A nanobody against a DUF2218 domain-containing protein

The starting design is a nanobody that meets its target, a DUF2218 domain-containing protein, with its three CDR loops and one face of its framework. Nobody has measured binding here: structures and outcomes alike are computed predictions.

Target: MGMISASNAVRTATGMIRRLKPGYRLELLSFKKDRSVTITRLGPGSLVVAEAGFEHHRWEVGEDEALRLLRDAIDREFPRSHQLRFSVRQDAGAE

Starting nanobody: QVQLQESGGGLVQPGGSLRLSCAASGFTFSDYNMRWYRQAPGEEREFVAFINSGGDDINYADSVKGRFTISRDNGKNTLYLQMNSLKPEDTAVYFCVAGQMNEPSSWGQGTQVTVSS

This is the structural model for those sequences.
């Protein structure tokens, strides 16, 4: 798990989503790991975006909508973060 | 509400085949994207295969591509996983999973697949 600048999180995540393998997820966490935003690729046109922290949401959508939802979720969950924890890992099916 | 019941697991020798079924009830099956996950002892659950509601968007984990085939019969409210060329590393509990927007995914109870001599 690495660290990325919160200000670059949307751009970095956008570039990585195109490369997600089936069953893999991109995970962004607050420093204390108490808030998260994740995006998982299931099918060629099917991604899951999930948010857990100040709010709790889950969407199963196409790539374009997933990117919009990701931006909104990052803004909601990391409003004062300077850096975020970042990883790509196998999806365990957690909500 | 959503009910998912897997069947078809068992003990099989390496190189053998099994066909898993997942009977769905309590919802309009044809509206749901479906998937299989598996969990080996001491490991996290892992993605196996995905099929969308229409049956035309299908994907597999790299570890099972070419050996497993996911399919669905919307007329029978049933999801399938045909598993060929089974290996010991395929030993796991296999779960049927239904996904819906703004709802937690629904999981079956799982069916055990054991691949051993």
């Amino acid at each position: 798990m690495g660290m990325i600048s919160a200000s670059n999180a949307v751009r970095t995540a956008t570039g990585m989503i195109r490369r997600l393998k089936p069953g893999y997820r991109l995970e962004l966490l607050s420093f204390k790991k108490d808030r998260s935003v994740t995006i998982t690729r299931l099918g060629p046109g099917s991604l899951v975006v999930a948010e857990a922290g100040f709010e709790h949401h889950r969407w199963e959508v196409g790539e374009d909508e997933a990117l919009r939802l990701l931006r909104d979720a990052i803004d909601r969950e990391f409003p004062r973060s300077h850096q975020l924890r970042f990883s790509v890992r196998q999806d365990a099916g957690a909500e | 509400q959503v009910q998912l019941q897997e069947s078809g697991g068992g003990l099989v020798q390496p190189g053998g085949s099994l066909r898993l079924s997942c009977a769905a009830s309590g919802f309009t099956f044809s509206d749901y994207n479906m998937r299989w996950y598996r969990q080996a002892p001491g490991e996290e659950r892992e993605f196996v295969a995905f099929i969308n509601s229409g049956g035309d968007d299908i994907n597999y984990a790299d570890s099972v591509k070419g050996r497993f085939t996911i399919s669905r019969d919307n007329g029978k409210n049933t999801l399938y996983l045909q598993m060929n060329s089974l290996k010991p590393e395929d030993t796991a509990v296999y779960f049927c999973v239904a996904g819906q927007m703004n709802e937690p995914s629904s999981w079956g109870q799982g069916t055990q697949v054991t691949v051993s001599s």

Numbering runs sequentially along each chain, without an antibody scheme. In CDR1, Asn33 hydrogen-bonds to target Glu60, and Arg35 forms a salt bridge with it. CDR2 covers the turn from target Leu42 to Ser46, while CDR3 runs along the strand bearing target Arg58 and Trp59. Framework residues Tyr37, Arg45 and Trp107 hold the target's tail, Phe47 rests on target Pro22, Gly23 and Leu42, and Asp62 pairs with target Lys21.

Each trial makes swaps in the working design, the best nanobody so far, and is judged against it.

Q: Do asparagine in place of Arg35, arginine in place of Pro104 and glutamine in place of Ser105 weaken or strengthen the predicted grip?

A: They weaken it greatly, leaving no reliable placement on the target. Arg35 lies against target Leu42 and pairs with target Glu60, which short, neutral asparagine is ill suited to do. In CDR3, Ser105 hydrogen-bonds to target Arg58 and Pro104 grazes target Glu95. Any of the swaps could be responsible.

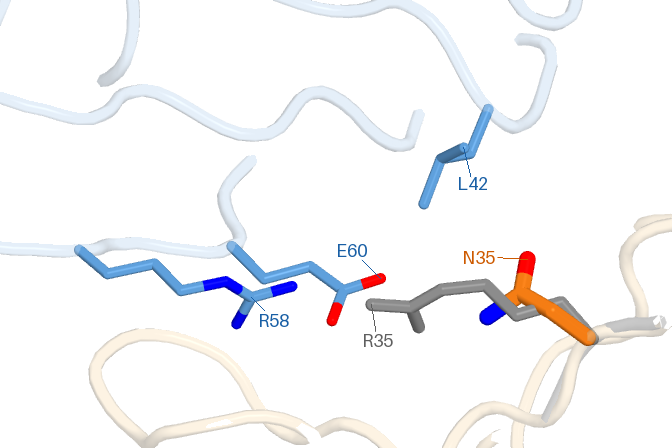
Asparagine in place of Arg35, overlaid on the earlier pose by target Leu42, Arg58 and Glu60, with the old side chain gray, the new orange and the target blue. Only one of the repeated predictions is pictured each time, with dashes for its possible hydrogen bonds; the description keeps to bonds found in a majority of the models.

Q: Would glutamine in place of Asp57 and arginine in place of Pro104 make the binder better?

A: Probably not; it looks far worse, and its pose is uncertain. Asp57, in CDR2, touches target Pro44 and hydrogen-bonds to target Ser46 and the Gly45 backbone. Arginine at 104 recurs from the previous trial, so losing proline's rigidity may unsettle CDR3.

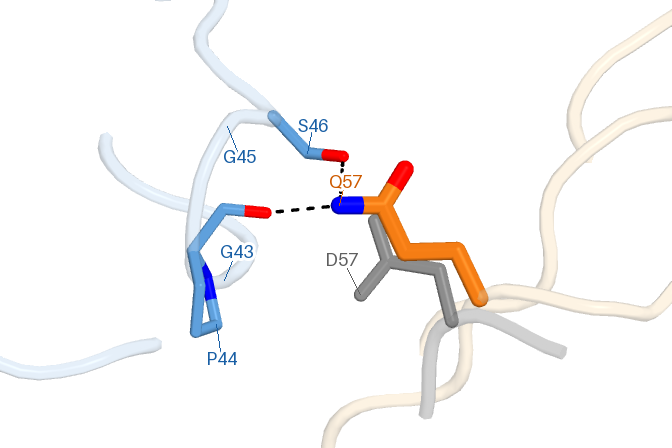
Glutamine in place of Asp57, beside target Gly43 through Ser46.

Q: Is predicted binding diminished with methionine in place of Phe50 and threonine in place of Asn59?

A: Yes, sharply, and no dependable pose emerges. In CDR2, Phe50 covers target Leu42, Gly43 and Ser46, while Asn59 meets target Pro22 and Pro44. Flexible methionine may be a poor substitute for a flat ring, though threonine could also contribute.

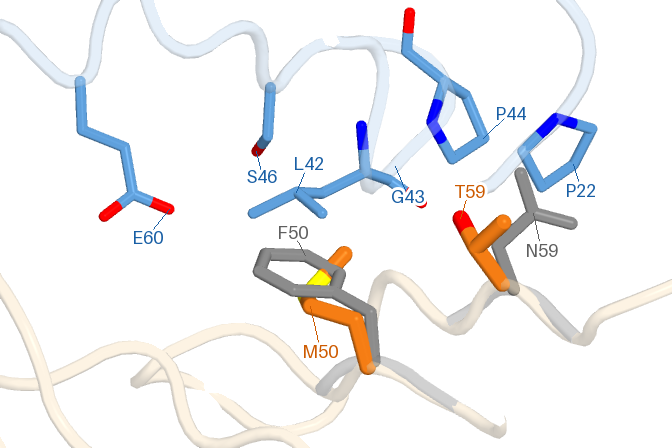
Methionine in place of Phe50 and threonine in place of Asn59, overlaid on the earlier pose near target Pro22, Leu42 and Pro44.

Q: In predicted binding, are leucine in place of Met101 and histidine in place of Pro104 an improvement or a regression?

A: A large regression, with the docking left in doubt. Met101, in CDR3, leans on target Trp59, and leucine keeps that hydrophobic character. Suspicion falls more on losing the proline, perhaps through loop shape, since its own contact is so light.

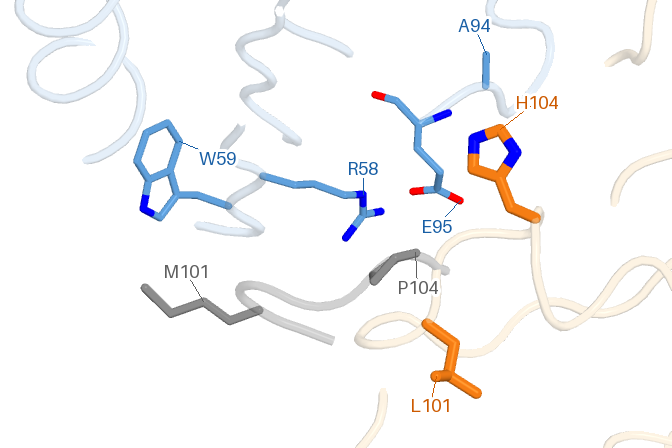
Leucine in place of Met101 and histidine in place of Pro104, overlaid on the earlier pose near target Trp59 and Glu95.

Q: Suppose we put arginine in place of Asn33 and histidine in place of Asp57. What happens to binding?

A: It probably weakens a great deal, and the model cannot settle on a pose. Asn33 hydrogen-bonds to target Glu60. Arginine complements that charge, but may crowd a site that binder Arg35 already occupies. Histidine also alters the contact with the target's turn, so the cause stays open.

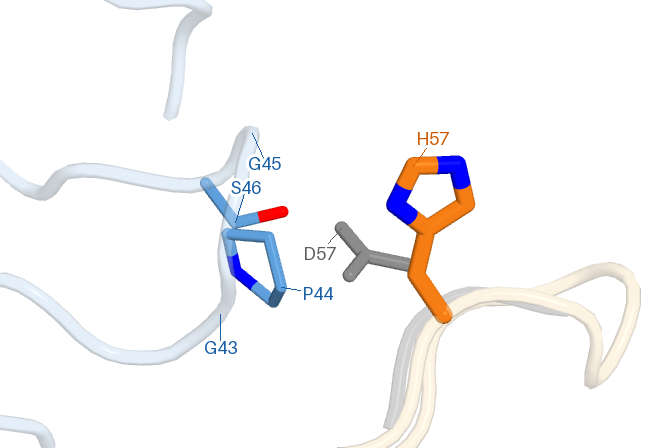
Histidine in place of Asp57, overlaid on the earlier pose beside target Gly43 through Ser46.

Q: Do aspartate in place of Phe50 and methionine in place of Asp57 hurt predicted binding?

A: Yes, badly, and the placement becomes unreliable. Aspartate would set a charge against the greasy side chain of target Leu42, a plausible cost. Methionine also gives up the hydrogen bonds of Asp57, though that need not be the cause.

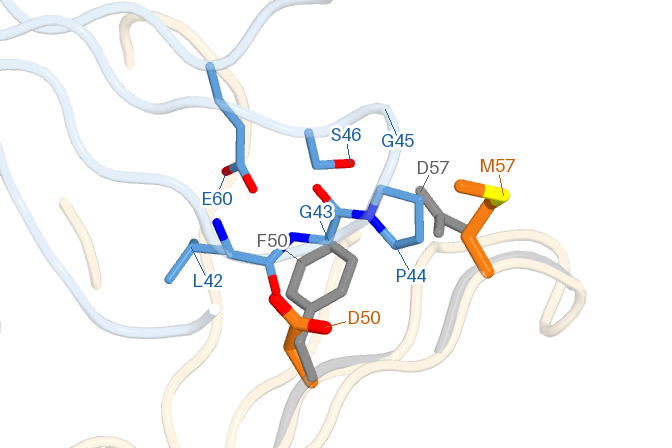
Aspartate in place of Phe50 and methionine in place of Asp57, overlaid on the earlier pose by target Leu42 through Ser46.

Q: Do histidine in place of Phe50 and leucine in place of Asp57 weaken or strengthen the predicted grip?

A: They strengthen it. His50 keeps a flat ring against target Leu42, while Leu57 only brushes the turn, so the aspartate's hydrogen bonds prove dispensable. Binder Asn59 shifts from the target's prolines to Leu42, and binder Arg35 no longer sits close to the like charge of target Arg58. That easing may help, but neither swap can be credited alone. Both enter the working design.

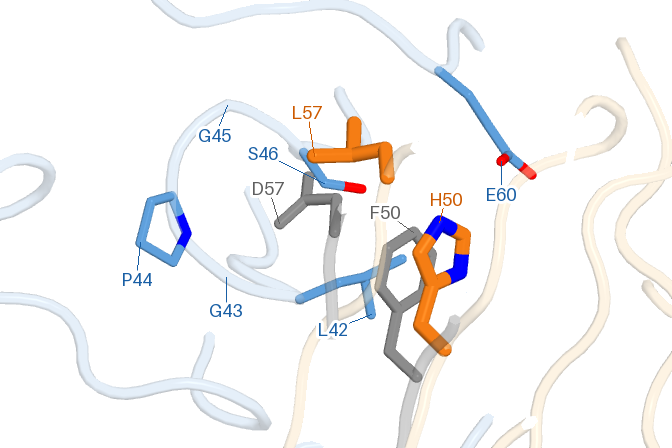
Histidine in place of Phe50 and leucine in place of Asp57, by target Leu42 through Ser46.

Q: Would asparagine in place of His50, alanine in place of Asn102 and asparagine in place of Ser105 make the binder better?

A: Probably not; it looks much worse and lacks a trustworthy pose. The ring against target Leu42 goes, as does the side chain with which Asn102, in CDR3, hydrogen-bonds to the backbone of target Arg58. Ser105 only skims target Glu95 at this stage, making the other losses easier to suspect.

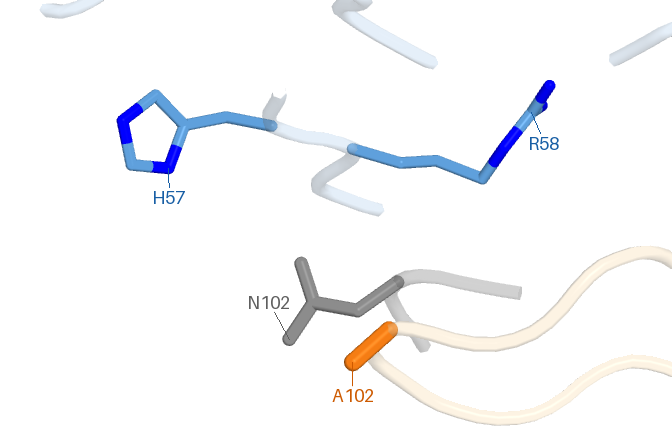
Alanine in place of Asn102, overlaid on the earlier pose near target His57 and Arg58.

Q: Is predicted binding diminished with alanine in place of Gly99 and aspartate in place of Asn102?

A: Yes, severely, with no clear docking. Aspartate resembles asparagine in shape but cannot donate a side-chain hydrogen bond, which may matter at the backbone of target Arg58. Gly99, in CDR3, just reaches target Glu60, and even a methyl group might crowd that spot.

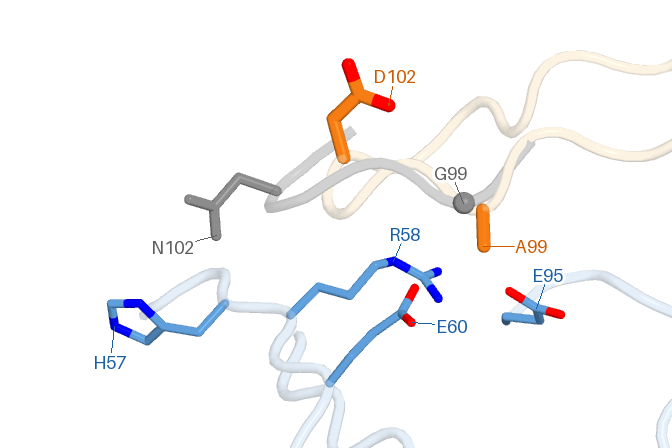
Alanine in place of Gly99 and aspartate in place of Asn102, overlaid on the earlier pose near target Arg58 and Glu60.

Q: In predicted binding, are threonine in place of Arg35 and tyrosine in place of Glu103 an improvement or a regression?

A: A steep regression, and the pose is doubtful. Arg35 now forms salt bridges with target Glu60 and Glu95, which threonine cannot supply. Glu103, in CDR3, has only a glancing contact with target Arg58, so the lost arginine seems the likelier cause.

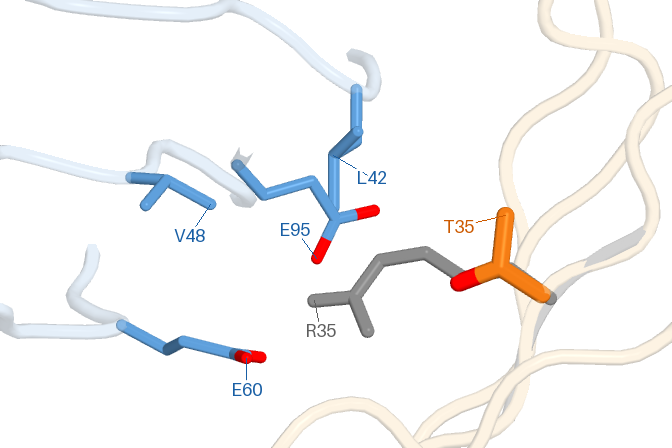
Threonine in place of Arg35, overlaid on the earlier pose among target Leu42, Glu60 and Glu95.

Q: Suppose we put tyrosine in place of Arg35 and glutamine in place of Ser105. What happens to binding?

A: It probably falls a long way, with no convincing placement. Tyrosine offers bulk for target Leu42 but no charge for the glutamates, suggesting that size is not enough. Glutamine at 105, also present in the opening trial, clouds that reading.

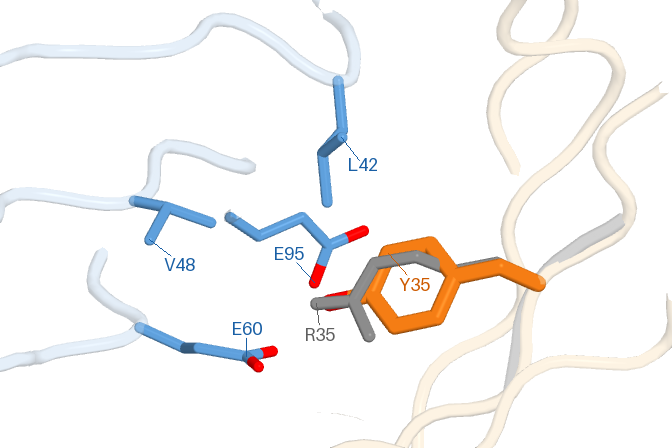
Tyrosine in place of Arg35, overlaid on the earlier pose among target Leu42, Glu60 and Glu95.

Q: Do phenylalanine in place of Leu57, glycine in place of Asn59 and leucine in place of Met101 hurt predicted binding?

A: No, they help. Phe57 lies against target Gly45, whose lack of a side chain lets a ring approach the backbone. Gly59 retains only faint contact with target Leu42 and Gly43, perhaps making room. Leu101 rests on target Trp59 as methionine did, which further implicates the proline swap in its earlier trial.

Elsewhere, binder Asp62 regains its salt bridge to target Lys21, and binder Gln100 its backbone hydrogen bond to target Arg58. Binder Arg35 is again near target Arg58, so that repulsion seems tolerable. The swaps share the credit and all join the working design.

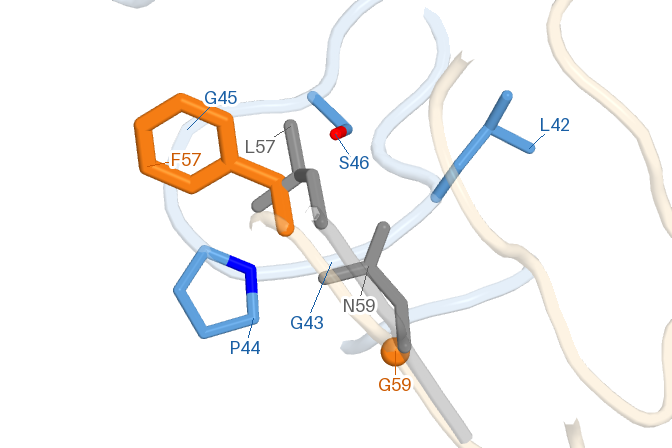
Phenylalanine in place of Leu57 and glycine in place of Asn59, by target Leu42 through Ser46.

Q: Do phenylalanine in place of Arg35 and asparagine in place of Phe57 weaken or strengthen the predicted grip?

A: They weaken it drastically, and the pose cannot be trusted. Phenylalanine could suit target Leu42 but cannot pair with target Glu60, while asparagine removes the ring from target Gly45. Either loss may matter.

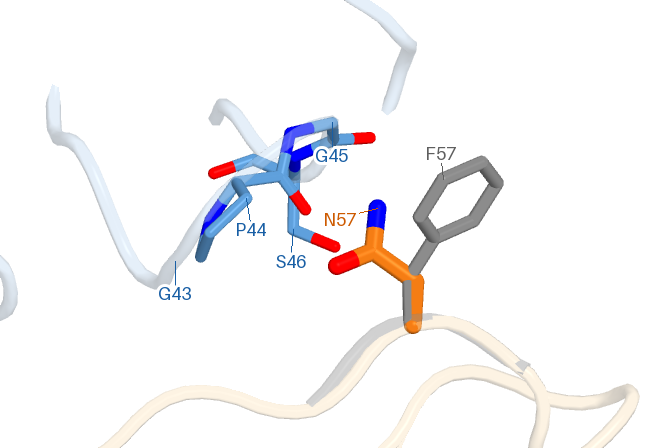
Asparagine in place of Phe57, overlaid on the earlier pose beside target Gly43 through Ser46.

Q: Would leucine in place of Ile58, valine in place of Gly99 and isoleucine in place of Ser105 make the binder better?

A: Probably not; it looks far poorer, with uncertain docking. Ser105 again hydrogen-bonds to target Arg58, which an isoleucine side chain cannot do. Valine may crowd target Arg58 and Glu60, echoing alanine at 99. Binder Ile58, in CDR2, merely grazes target Pro44, so contacts say little about that swap.

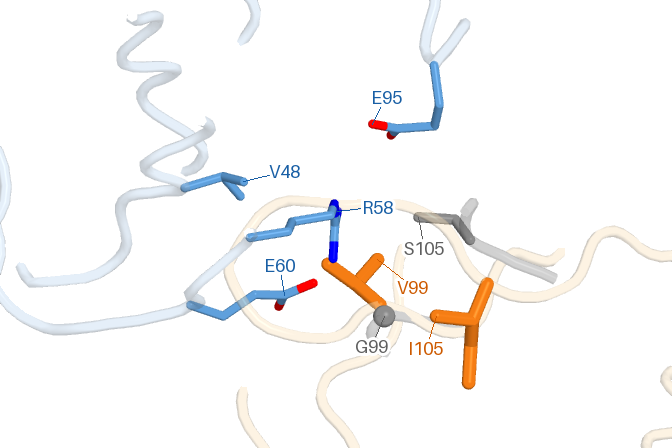
Valine in place of Gly99 and isoleucine in place of Ser105, overlaid on the earlier pose near target Arg58 and Glu60.

Q: Is predicted binding diminished with tyrosine in place of Ile58, tryptophan in place of Gln100 and tyrosine in place of Pro104?

A: Yes, heavily, and no secure pose is found. Gln100 bonds to target Arg58 through its backbone, which tryptophan could in principle preserve. But Pro104 now sits against target Glu95, and these bulky rings may distort the loops.

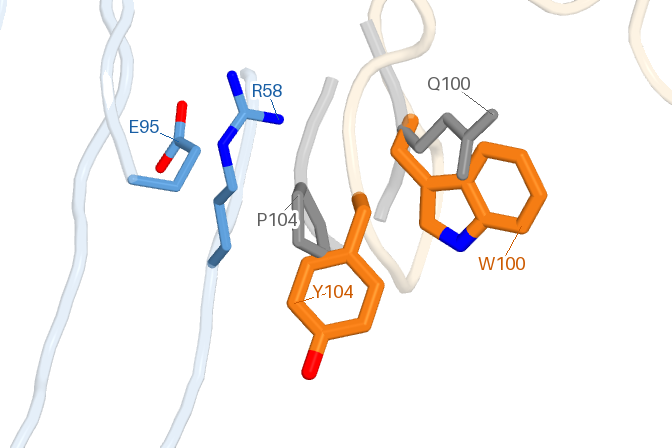
Tryptophan in place of Gln100 and tyrosine in place of Pro104, overlaid on the earlier pose near target Arg58 and Glu95.

Q: In predicted binding, are valine in place of Arg35, tryptophan in place of His50 and tyrosine in place of Asn102 an improvement or a regression?

A: A major regression, without a credible pose. Valine forfeits the salt bridge to target Glu60. Tryptophan may be too large where His50 meets target Leu42 and now hydrogen-bonds to target Ser46. Tyrosine removes the amide that bonds to the backbone of target Arg58.

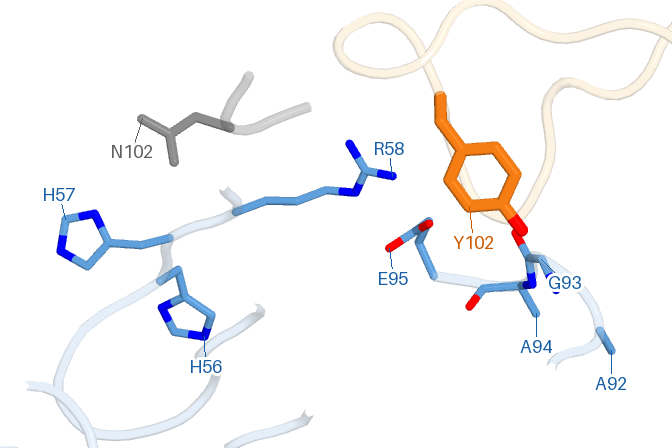
Tyrosine in place of Asn102, overlaid on the earlier pose near target His56, His57 and Arg58.

The best design overall carries His50, Phe57, Gly59 and Leu101. It is predicted to bind far better than the start, and its modelled interface is confident.

Final nanobody: QVQLQESGGGLVQPGGSLRLSCAASGFTFSDYNMRWYRQAPGEEREFVAHINSGGDFIGYADSVKGRFTISRDNGKNTLYLQMNSLKPEDTAVYFCVAGQLNEPSSWGQGTQVTVSS

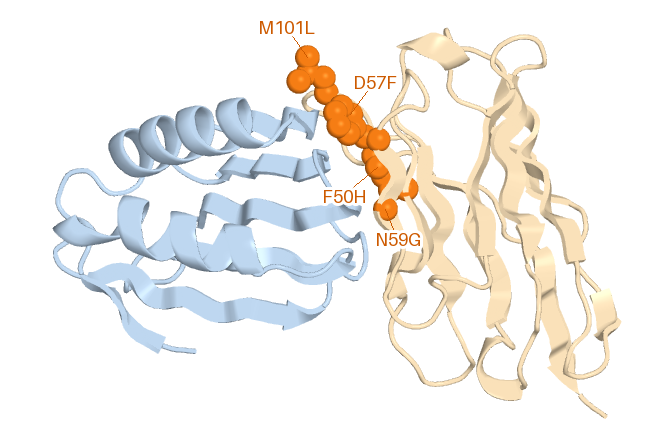
The final complex, with the target pale blue, the binder pale orange and the side chains that differ from the start as orange spheres.

What does this target want? Since swaps always came in groups, each preference is an inference. The predictions favor arginine at binder position 35 and asparagine at 33, facing target Glu60. In CDR3 they favor an amide at 102 and serine at 105 for target Arg58, a hydrophobic side chain at 101 for target Trp59, glycine at 99 and proline at 104. In CDR2 they favor a modest ring at 50 against target Leu42, with phenylalanine at 57 over target Gly45 and glycine at 59. The framework contacts from Tyr37, Arg45, Phe47, Asp62 and Trp107 persist in the final design, though no swap tests them.

The predictions argue against neutral replacements for Arg35, replacing Asn102, Pro104 or Ser105, adding bulk at 99, and either losing the ring at 50 or enlarging it to tryptophan.